# Mutating an antibody Fv against an archaeal RNA-binding protein

Target, an archaeal RNA-binding protein or possibly one domain of it: MTEHELKTWPDAFKAVWEGDKRYELRKDDRGFKVGDRLDLREWDPDTEAYLGRRIVAQVVYITRAGEFPGLQEGFCIMALQHCIRFSGG

Starting Fv: VH: EVHLVESGGALVKPGGSLKLSCAASGFTFSTAVMSWVRQTPDKRLEWVATILSNGDVTYYPDSVKGQFTISRDNAKNTLYLQMSSLKSEDTAMYYCSIENLFGMVYWGQGTSVTVSS VL: DVLMTQTPLSLPVSLGDQASISCKSSQSFGPDVELIDPEWYLQKPGQSPKLLVYKGSKRASGVPDRFSGSGSGTDFTLKISRVEAEDLGTYYCFQNLFDFRAFGGGTKLEIK

Predicted complex (target, then binder):
């Protein structure tokens, strides 16, 4: 089991935080596996700074390029279940 | 319509083995997280195993680790629980369930396991 | 492993009463964690458990608004504002902590 730290832009982060978004579409460049955890960290690309919040979620299923015609090569979609939300104080 | 049907429960002597099955329909089984939960005679619920979609990632509480083995056959839409070295405390109704984004929304009706001399 | 301590074990009520059930997790993630998302289940006699509340406070589909979940840190509460006959049964809190899951010991809601 590996935990992957991922910078997550504020709008996408909010969607996961509120439960509206339960997947991550990312470059398949970290060796993501079912059972791994994502540490999604709210990060502002304009200030290049972390905003303090983070979400830890479990990867329960992965669709990889080649499994589905609409998924661009080099990318994967990860289904997420169970999130623990950290406000950072 | 989601259906989960457990089978294989029986009366077994202590030290015996038993394999439970859960036949699934009405959803995409191969993408689902599946669990076994047992209910002992005193009505306590105990989680006993979870298996992720690909069958390679499994979790157990310490109380049954090394004693129970969860597995799945995605081609047959079937979940299994292999139980060995059974003890009287393993007497329970065994349910299979789907863990989805909202929790364990779907449960089977259960299959009864009794471990008695 | 994580323990979920649920109180009371038995809760006798009259129909129309408010009921309150408490659950405490032995797992803490430290002072900066806002949420550990418990679930609440109801099991009526002769039936499988049914999900009532997930993510601590969100009601499952078809669950009436007289059910409310709340809590913070390790302490969680399920309230029923006006108990109806269909609410009788045994309530369980539940927590999923990735590689471990735990139910509370149960609370039997029954008529006085």
């Amino acid at each position: 089991m590996t935990e992957h730290e991922l910078k997550t832009w504020p709008d996408a982060f909010k969607a996961v935080w509120e439960g509206d978004k339960r997947y991550e579409l990312r470059k398949d460049d970290r060796g993501f596996k079912v059972g791994d955890r994502l540490d999604l960290r709210e990060w502002d690309p304009d200030t290049e700074a972390y905003l303090g919040r983070r979400i830890v979620a479990q990867v329960v299923y992965i669709t990889r390029a080649g499994e589905f015609p609409g998924l661009q090569e080099g990318f994967c979609i990860m289904a997420l279940q169970h999130c623990i939300r950290f406000s950072g104080g | 319509e989601v259906h989960l049907v457990e089978s294989g429960g029986a009366l077994v002597k202590p030290g015996g083995s038993l394999k439970l099955s859960c036949a699934a329909s009405g959803f995409t089984f191969s993408t689902a997280v599946m669990s076994w939960v047992r209910q002992t005679p005193d009505k306590r619920l105990e989680w006993v195993a979870t298996i992720l979609s690909n069958g390679d990632v499994t979790y157990y509480p310490d109380s049954v680790k090394g004693q129970f083995t969860i597995s799945r056959d995605n081609a047959k839409n079937t979940l299994y629980l292999q139980m060995s070295s059974l003890k009287s405390e393993d007497t329970a109704m065994y349910y299979c369930s789907i863990e989805n984004l909202f929790g364990m929304v779907y449960w089977g009706q259960g299959t009864s396991v009794t471990v008695s001399s | 492993d994580v323990l979920m301590t649920q109180t009371p074990l038995s809760l006798p009520v009259s129909l129309g009463d408010q009921a309150s059930i408490s659950c405490k997790s032995s797992q803490s993630f430290g002072p900066d964690v806002e949420l550990i998302d418990p679930e609440w289940y109801l099991q009526k006699p002769g039936q499988s458990p049914k999900l009532l509340v997930y993510k601590g406070s969100k009601r499952a589909s078809g669950v009436p608004d007289r059910f409310s979940g709340s809590g913070s840190g390790t302490d969680f509460t399920l309230k029923i504002s006006r108990v109806e006959a269909e609410d009788l049964g045994t309530y369980y809190c539940f927590q999923n902590l990735f590689d471990f899951r735990a139910f509370g010991g149960g609370t039997k809601l029954e008529i006085k």

The site is mostly strand, spanning target V34 to R37, V56 to Y61 and Q81 to F86, with W17, R22 and the C-terminal tail nearby. At the start, the heavy chain covers target V34, Q58, V60, Y61 and Q81, while the light chain lies along target H82 to R85. Numbering is sequential along each chain, not by an antibody scheme.

All structures and binding effects here come from computation, not measurement. Each mutant is built on the working design, the best so far, and compared with it.

## Heavy E99D

One would expect the heavy E99D mutant to bind more weakly than the starting design. The shorter CDR-H3 acid keeps its backbone hydrogen bond to target Q81. Light N96 stops packing on target H82, but new hydrogen bonds reach target R22, Q81 and S87, so the contacts do not readily explain the loss. The starting design stays.

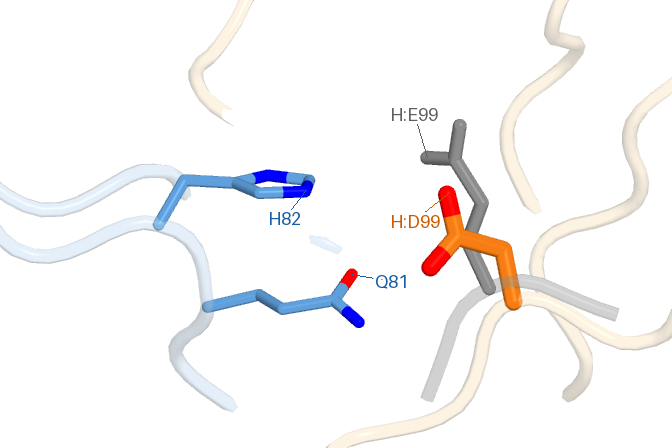
Heavy E99D beside target Q81 and H82, with the old side chain gray, the new one orange and target residues blue. Throughout, dashed lines are the polar contacts of just the one model drawn; a bond that most other predictions lack is treated as absent in the text.

## Heavy S53T and N54D, light L35M and D37E

Heavy S53T and N54D with light L35M and D37E shift predicted binding favorably. Heavy T53 keeps the hydrogen bond to the target V60 backbone and, with its extra methyl, packs on target Y61. Heavy D54 still rests on target V34. Light M35 gives up packing on target R85, and light E37 only grazes the surface.

Heavy E99 loses its bond to target Q81, but light D32 and E34 now pair backbones with target S87 and R85. That pairing may help, though no single mutation can be credited. All four carry forward.

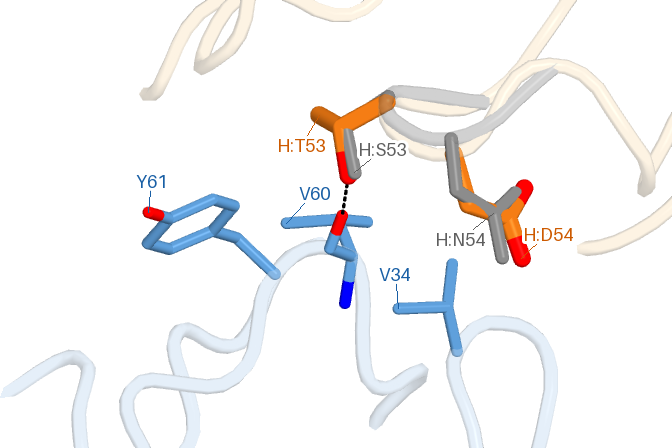
Heavy S53T and N54D beside target V34, V60 and Y61.

## Heavy E99D, light N96I

Checked in silico, heavy E99D with light N96I looks like a major downgrade. Heavy 99 stays at the fringe of target Q81, and light 96 packs on target H82 as before. The visible losses lie elsewhere: light F29 leaves target F86, and light F98 leaves target Q58. The pair may disturb how the light loops sit, and is dropped.

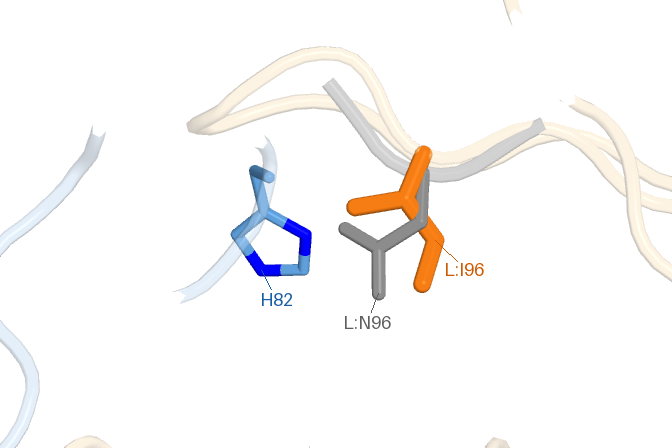
Light N96I beside target H82.

## Heavy T31I, light E34D, L97F and D99N

Heavy T31I with light E34D, L97F and D99N is a predicted loss for binding. Heavy I31 still packs on target Y61, and light F97 finds no lasting contact. Light D34 forms a salt bridge with target R85 but stops packing on target S87. Neutral light N99 loses the salt bridge to target R37, a plausible cost, though not an isolated one. None is kept.

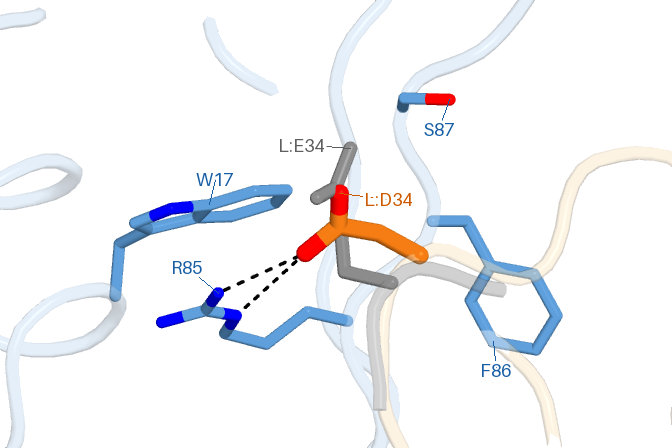
Light E34D among target W17, R85, F86 and S87.

## Heavy S30G, light F29Y, F98L and D99F

Relative to the working design, heavy S30G with light F29Y, F98L and D99F makes the modelled interaction far weaker. No reliable pose emerges, so only the old contacts can be read. Heavy S30 is peripheral, light F29 packs on target I84 and F86, and light D99 pairs with target R37. Light F98 spans target R37, V56 to Q58, H82 and I84. Losing that broad ring and the adjacent charge together may be too much. The set is discarded.

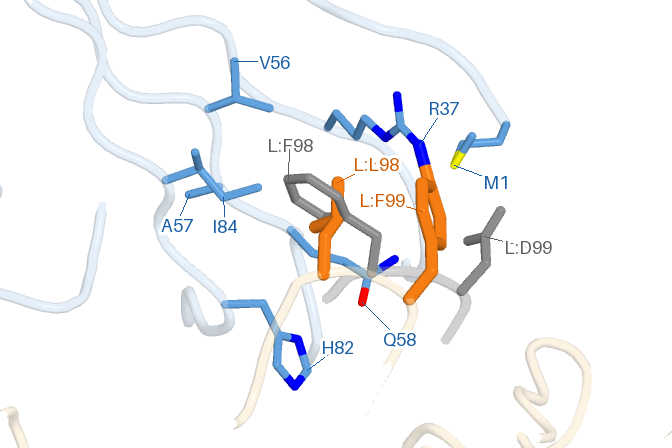
Light F98L and D99F near target R37, V56 to Q58, H82 and I84.

## Heavy E99D, light F100N and R101N

Following heavy E99D with light F100N and R101N, the Fv is predicted to bind more strongly. Heavy D99 restores the backbone hydrogen bond to target Q81. Neither new asparagine holds a target contact, so their influence is probably indirect. Light M35 gains backbone pairing with target R85, and light E34 and I36 pack on target F86 and I84, although light F29 and F98 shed some packing.

All three carry forward. Heavy E99D scored as a loss on its own in the starting design, so its effect may depend on its neighbors.

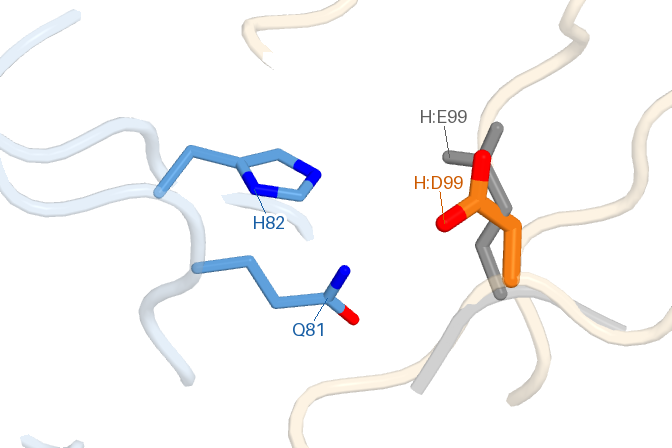
Heavy E99D beside target Q81 and H82.

## Heavy D56G

One would expect the heavy D56G mutant to bind about as tightly as the working design. Neither residue engages the target steadily from this CDR-H2 position, which fits the lack of effect. Heavy D56 stays.

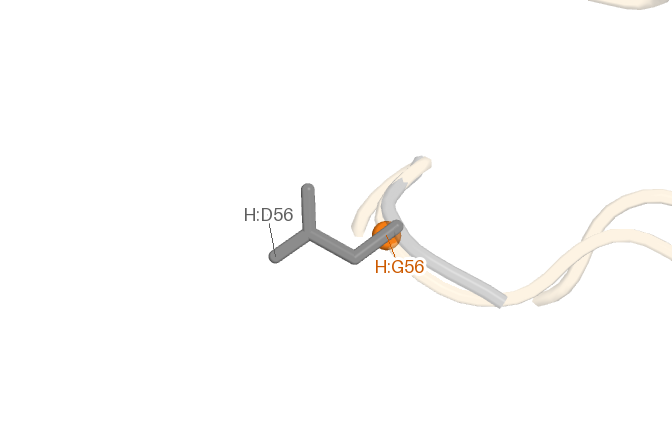
Heavy D56G, with no target residue near enough to draw.

## Light P38V and N96I

Light P38V and N96I, placed in the working design, shift computed binding favorably. Light 38 is off the interface before and after. Light I96 gives up asparagine's hydrogen bonds to target H82 but keeps the packing, and heavy D99 now hydrogen-bonds to target H82 and Q81. Heavy Y59 gains packing on target Q58, while light I36 and E37 lose contacts, including the E37 salt bridge to target R22.

Heavy D99 may be taking over as the histidine's polar partner. Both mutations are kept. Since heavy D99 and light I96 fared badly together earlier, the surrounding loops probably matter.

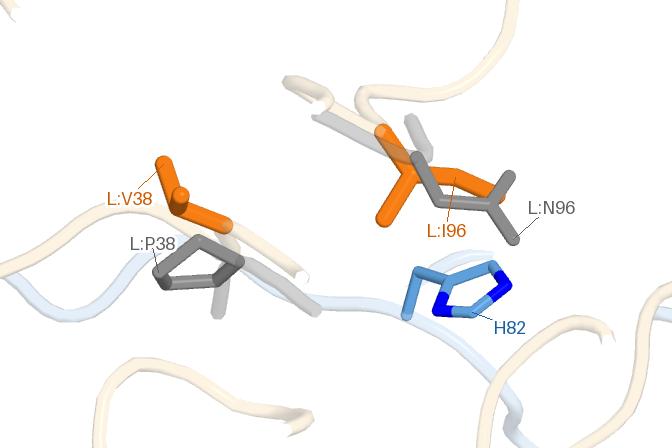
Light N96I and P38V, shown with target H82.

## Heavy F102I

In silico, heavy F102I looks like a downgrade. Both side chains pack on target R22, but isoleucine lacks the aromatic face that suits an arginine. Heavy D99 and light E37 also lose their hydrogen bonds to target H82, which new light-chain contacts with target G19 and D20 apparently fail to offset. Heavy F102 stays.

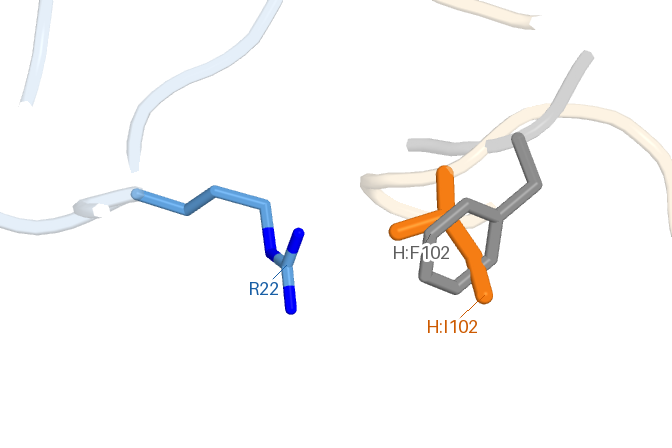
Heavy F102I beside target R22.

## Heavy V33A

Heavy V33A is a computed loss for binding. The CDR-H1 valine packs on target V60, whereas alanine loses that contact and only brushes target Q81. Trimming the side chain probably leaves a hydrophobic patch uncovered. Heavy V33 stays.

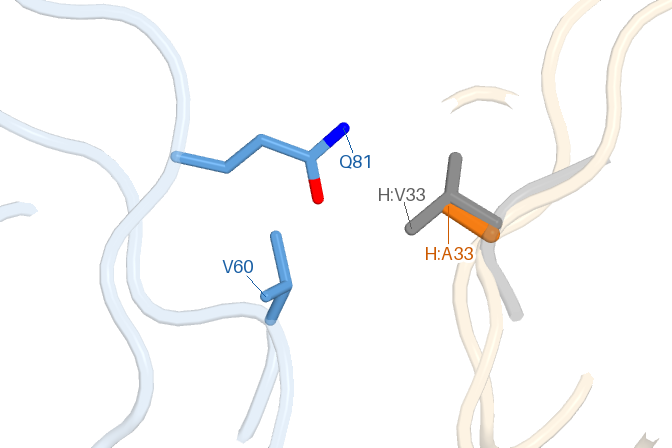
Heavy V33A beside target V60 and Q81.

## Heavy L101Q

Relative to the working design, heavy L101Q makes the predicted interaction stronger. Leucine packs on target R22 and Q81, and glutamine on R22 alone. A polar amide may suit these polar neighbors better, but no new contact accounts for the gain. The mutation carries forward.

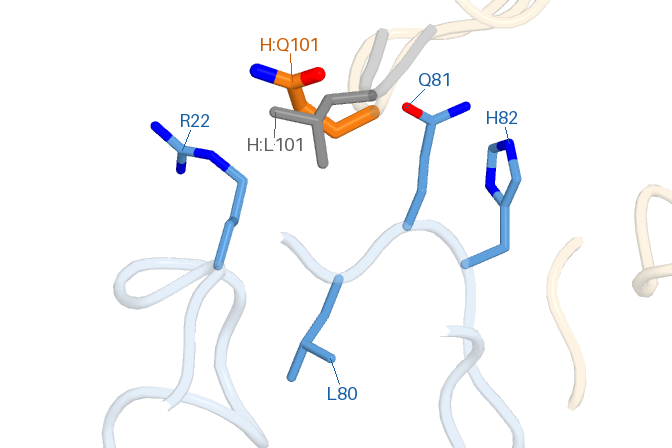
Heavy L101Q near target R22, L80, Q81 and H82.

## Light D32M, E34V and I36V

Following light D32M, E34V and I36V, the Fv is expected to bind more weakly. Backbone pairing with target R85 and S87 survives. Light M32 moves its packing from target F86 toward G89, and light V36 picks up target I84 as light F29 loses it. Light V34 gives up both packing and the salt bridge with target R85, a likely contributor to the loss. All three are dropped.

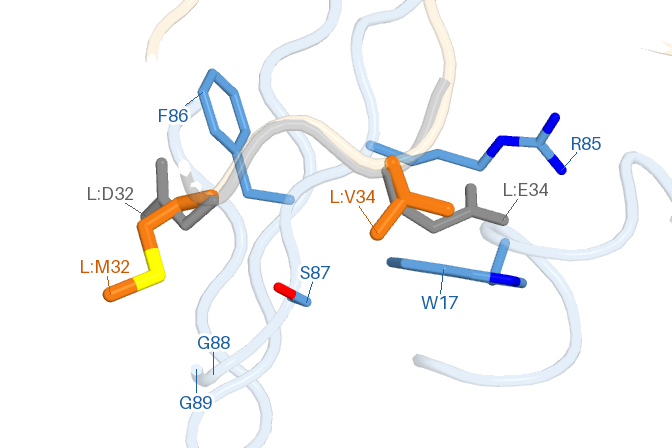
Light E34V and D32M along target W17 and R85 to G89.

## Heavy D56G and Q101L, light E37D and K58N

One would expect the mutant with heavy D56G and Q101L and light E37D and K58N to bind more weakly. Heavy G56 still makes no steady contact, and heavy L101 regains target Q81 but undoes a favorable mutation. The shorter light D37 abandons target H82 and forms a salt bridge with target R85, which light E34 loses. Light N58 drops the hydrogen bond to the target E18 backbone, and light K55 comes near the like-charged target R85. The cost may be shared, and none is kept.

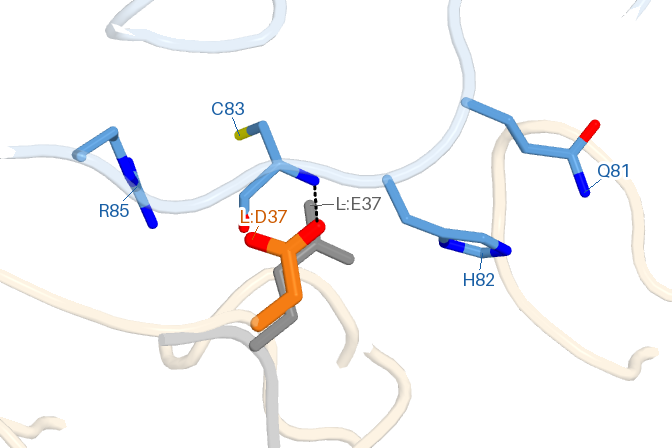
Light E37D near target Q81, H82, C83 and R85.

## Heavy T31V and Y59T, light E34Y and F98H

Heavy T31V and Y59T with light E34Y and F98H shift predicted binding very unfavorably. The mutant has no dependable pose. It alters heavy T31 on target Y61, heavy Y59 on target Q58, light E34 on target R85 and the broadly packed light F98 all at once, so blame cannot be assigned. The working design stands.

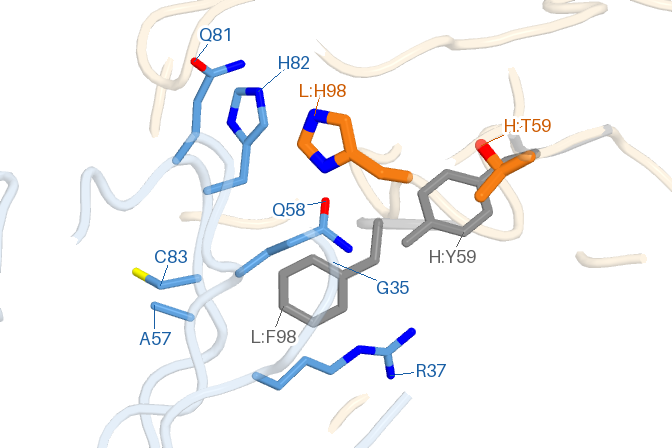
Light F98H and heavy Y59T, laid onto the earlier design's pose, near target G35, R37, A57, Q58 and Q81 to C83.

## Light E34W and F98V

Checked in silico, light E34W with F98V looks like a severe downgrade. Light W34 keeps glutamate's packing and backbone pairing but cannot form its salt bridge with target R85. Light V98 reaches only target Q58 and H82, leaving R37, V56, A57, C83 and I84. Light E37 also loses its hydrogen bond to target H82. Lost charge pairing and lost coverage could both matter, and neither mutation is kept.

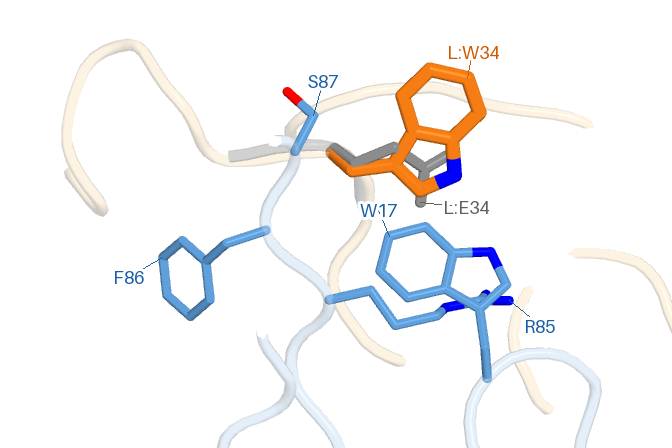
Light E34W among target W17, R85, F86 and S87.

## Light L97Q

Light L97Q is a predicted loss for binding. Leucine packs on target I84, while glutamine makes no lasting contact, and neighboring light F98 slips off target C83. A polar amide seems a poor partner for the isoleucine. Light L97 stays.

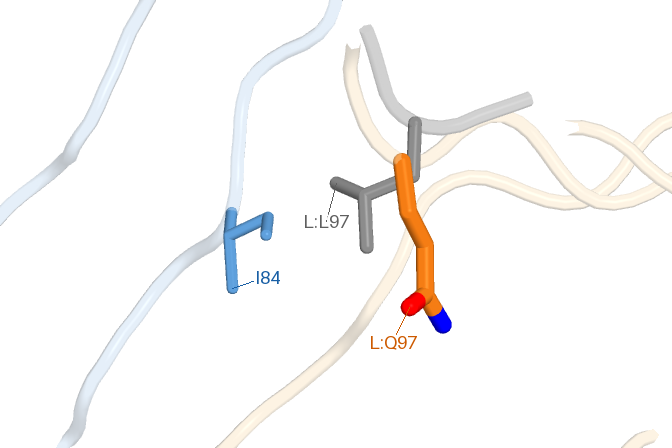
Light L97Q beside target I84.

## Heavy Y59L

Relative to the working design, heavy Y59L makes the computed interaction much weaker. Tyrosine both packs on and hydrogen-bonds to target Q58, whereas leucine, with no ring or hydroxyl, scarcely reaches it. Light F98 also loses target H82 and C83, and light E34 its salt bridge with target R85. The tyrosine may therefore help seat the whole Fv, and it stays.

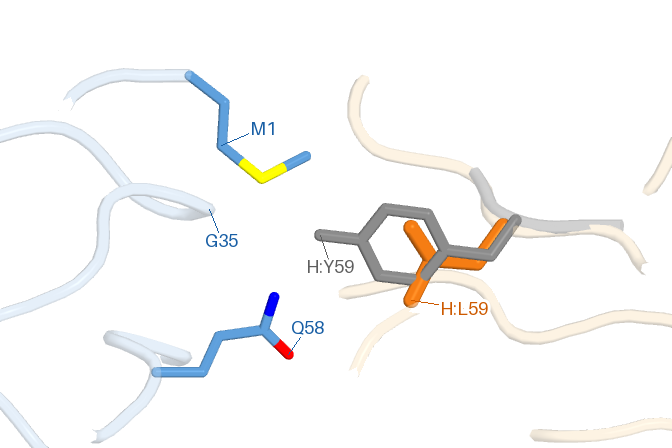
Heavy Y59L near target M1, G35 and Q58.

## Heavy V57A, light L97F, F98I and D99F

Following heavy V57A with light L97F, F98I and D99F, the Fv is predicted to bind far more weakly. Heavy A57 pulls back from target G35, while light F97 keeps the packing on target I84. Light I98 retains only target R37 and Q58, and light F99 trades the salt bridge with target R37 for packing on target M1. Heavy D99 and light E37 lose their hydrogen bonds to target H82. The center of the interface appears to loosen, and the set is dropped.

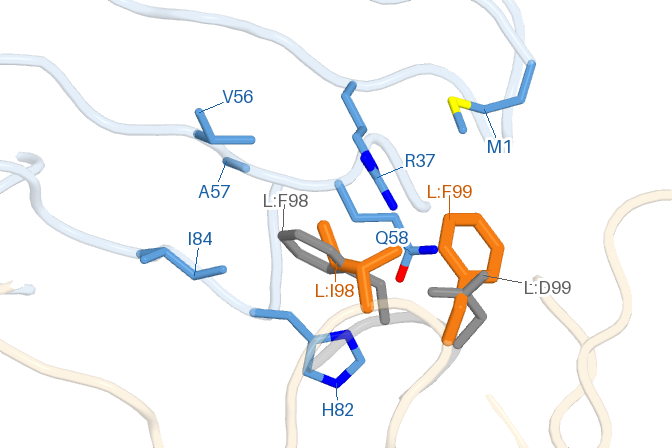
Light F98I and D99F near target M1, R37, V56 to Q58, H82 and I84.

## The final design and what the target favors

The best design overall carries heavy S53T, N54D, E99D and L101Q, and light L35M, D37E, P38V, N96I, F100N and R101N. It is predicted to bind far better than the start, with a confidently modelled interface.

Final Fv: VH: EVHLVESGGALVKPGGSLKLSCAASGFTFSTAVMSWVRQTPDKRLEWVATILTDGDVTYYPDSVKGQFTISRDNAKNTLYLQMSSLKSEDTAMYYCSIDNQFGMVYWGQGTSVTVSS VL: DVLMTQTPLSLPVSLGDQASISCKSSQSFGPDVEMIEVEWYLQKPGQSPKLLVYKGSKRASGVPDRFSGSGSGTDFTLKISRVEAEDLGTYYCFQILFDNNAFGGGTKLEIK

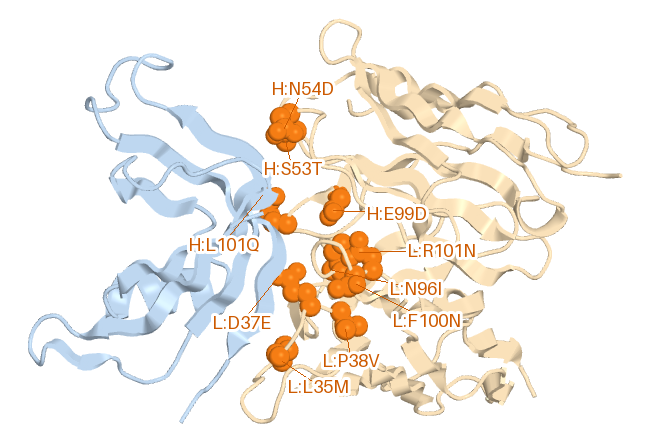
The final complex, with the target pale blue, the binder pale orange and side chains that differ from the start as orange spheres.

The predictions favor aromatic anchors around target Q58: a tyrosine at heavy 59 that packs and hydrogen-bonds, and a phenylalanine at light 98 that spans the neighboring strands. Every mutant replacing either fares much worse, though only the tyrosine is tested alone. Single mutations also support hydrophobic side chains at heavy 33 on target V60 and light 97 on target I84. Near target R22, they favor phenylalanine at heavy 102 and glutamine at heavy 101.

On less direct evidence, the models favor acids at light 34 and light 99 for target R85 and R37, and at heavy 99 and light 37 for target H82. They also favor a CDR-L1 backbone paired with target R85 and S87, and a heavy 53 hydroxyl at the target V60 backbone. The changes to avoid, by these predictions, are shrinking the aromatic anchors, trimming or making polar the hydrophobic contacts on target V60 and I84, and removing the acids that face target arginines.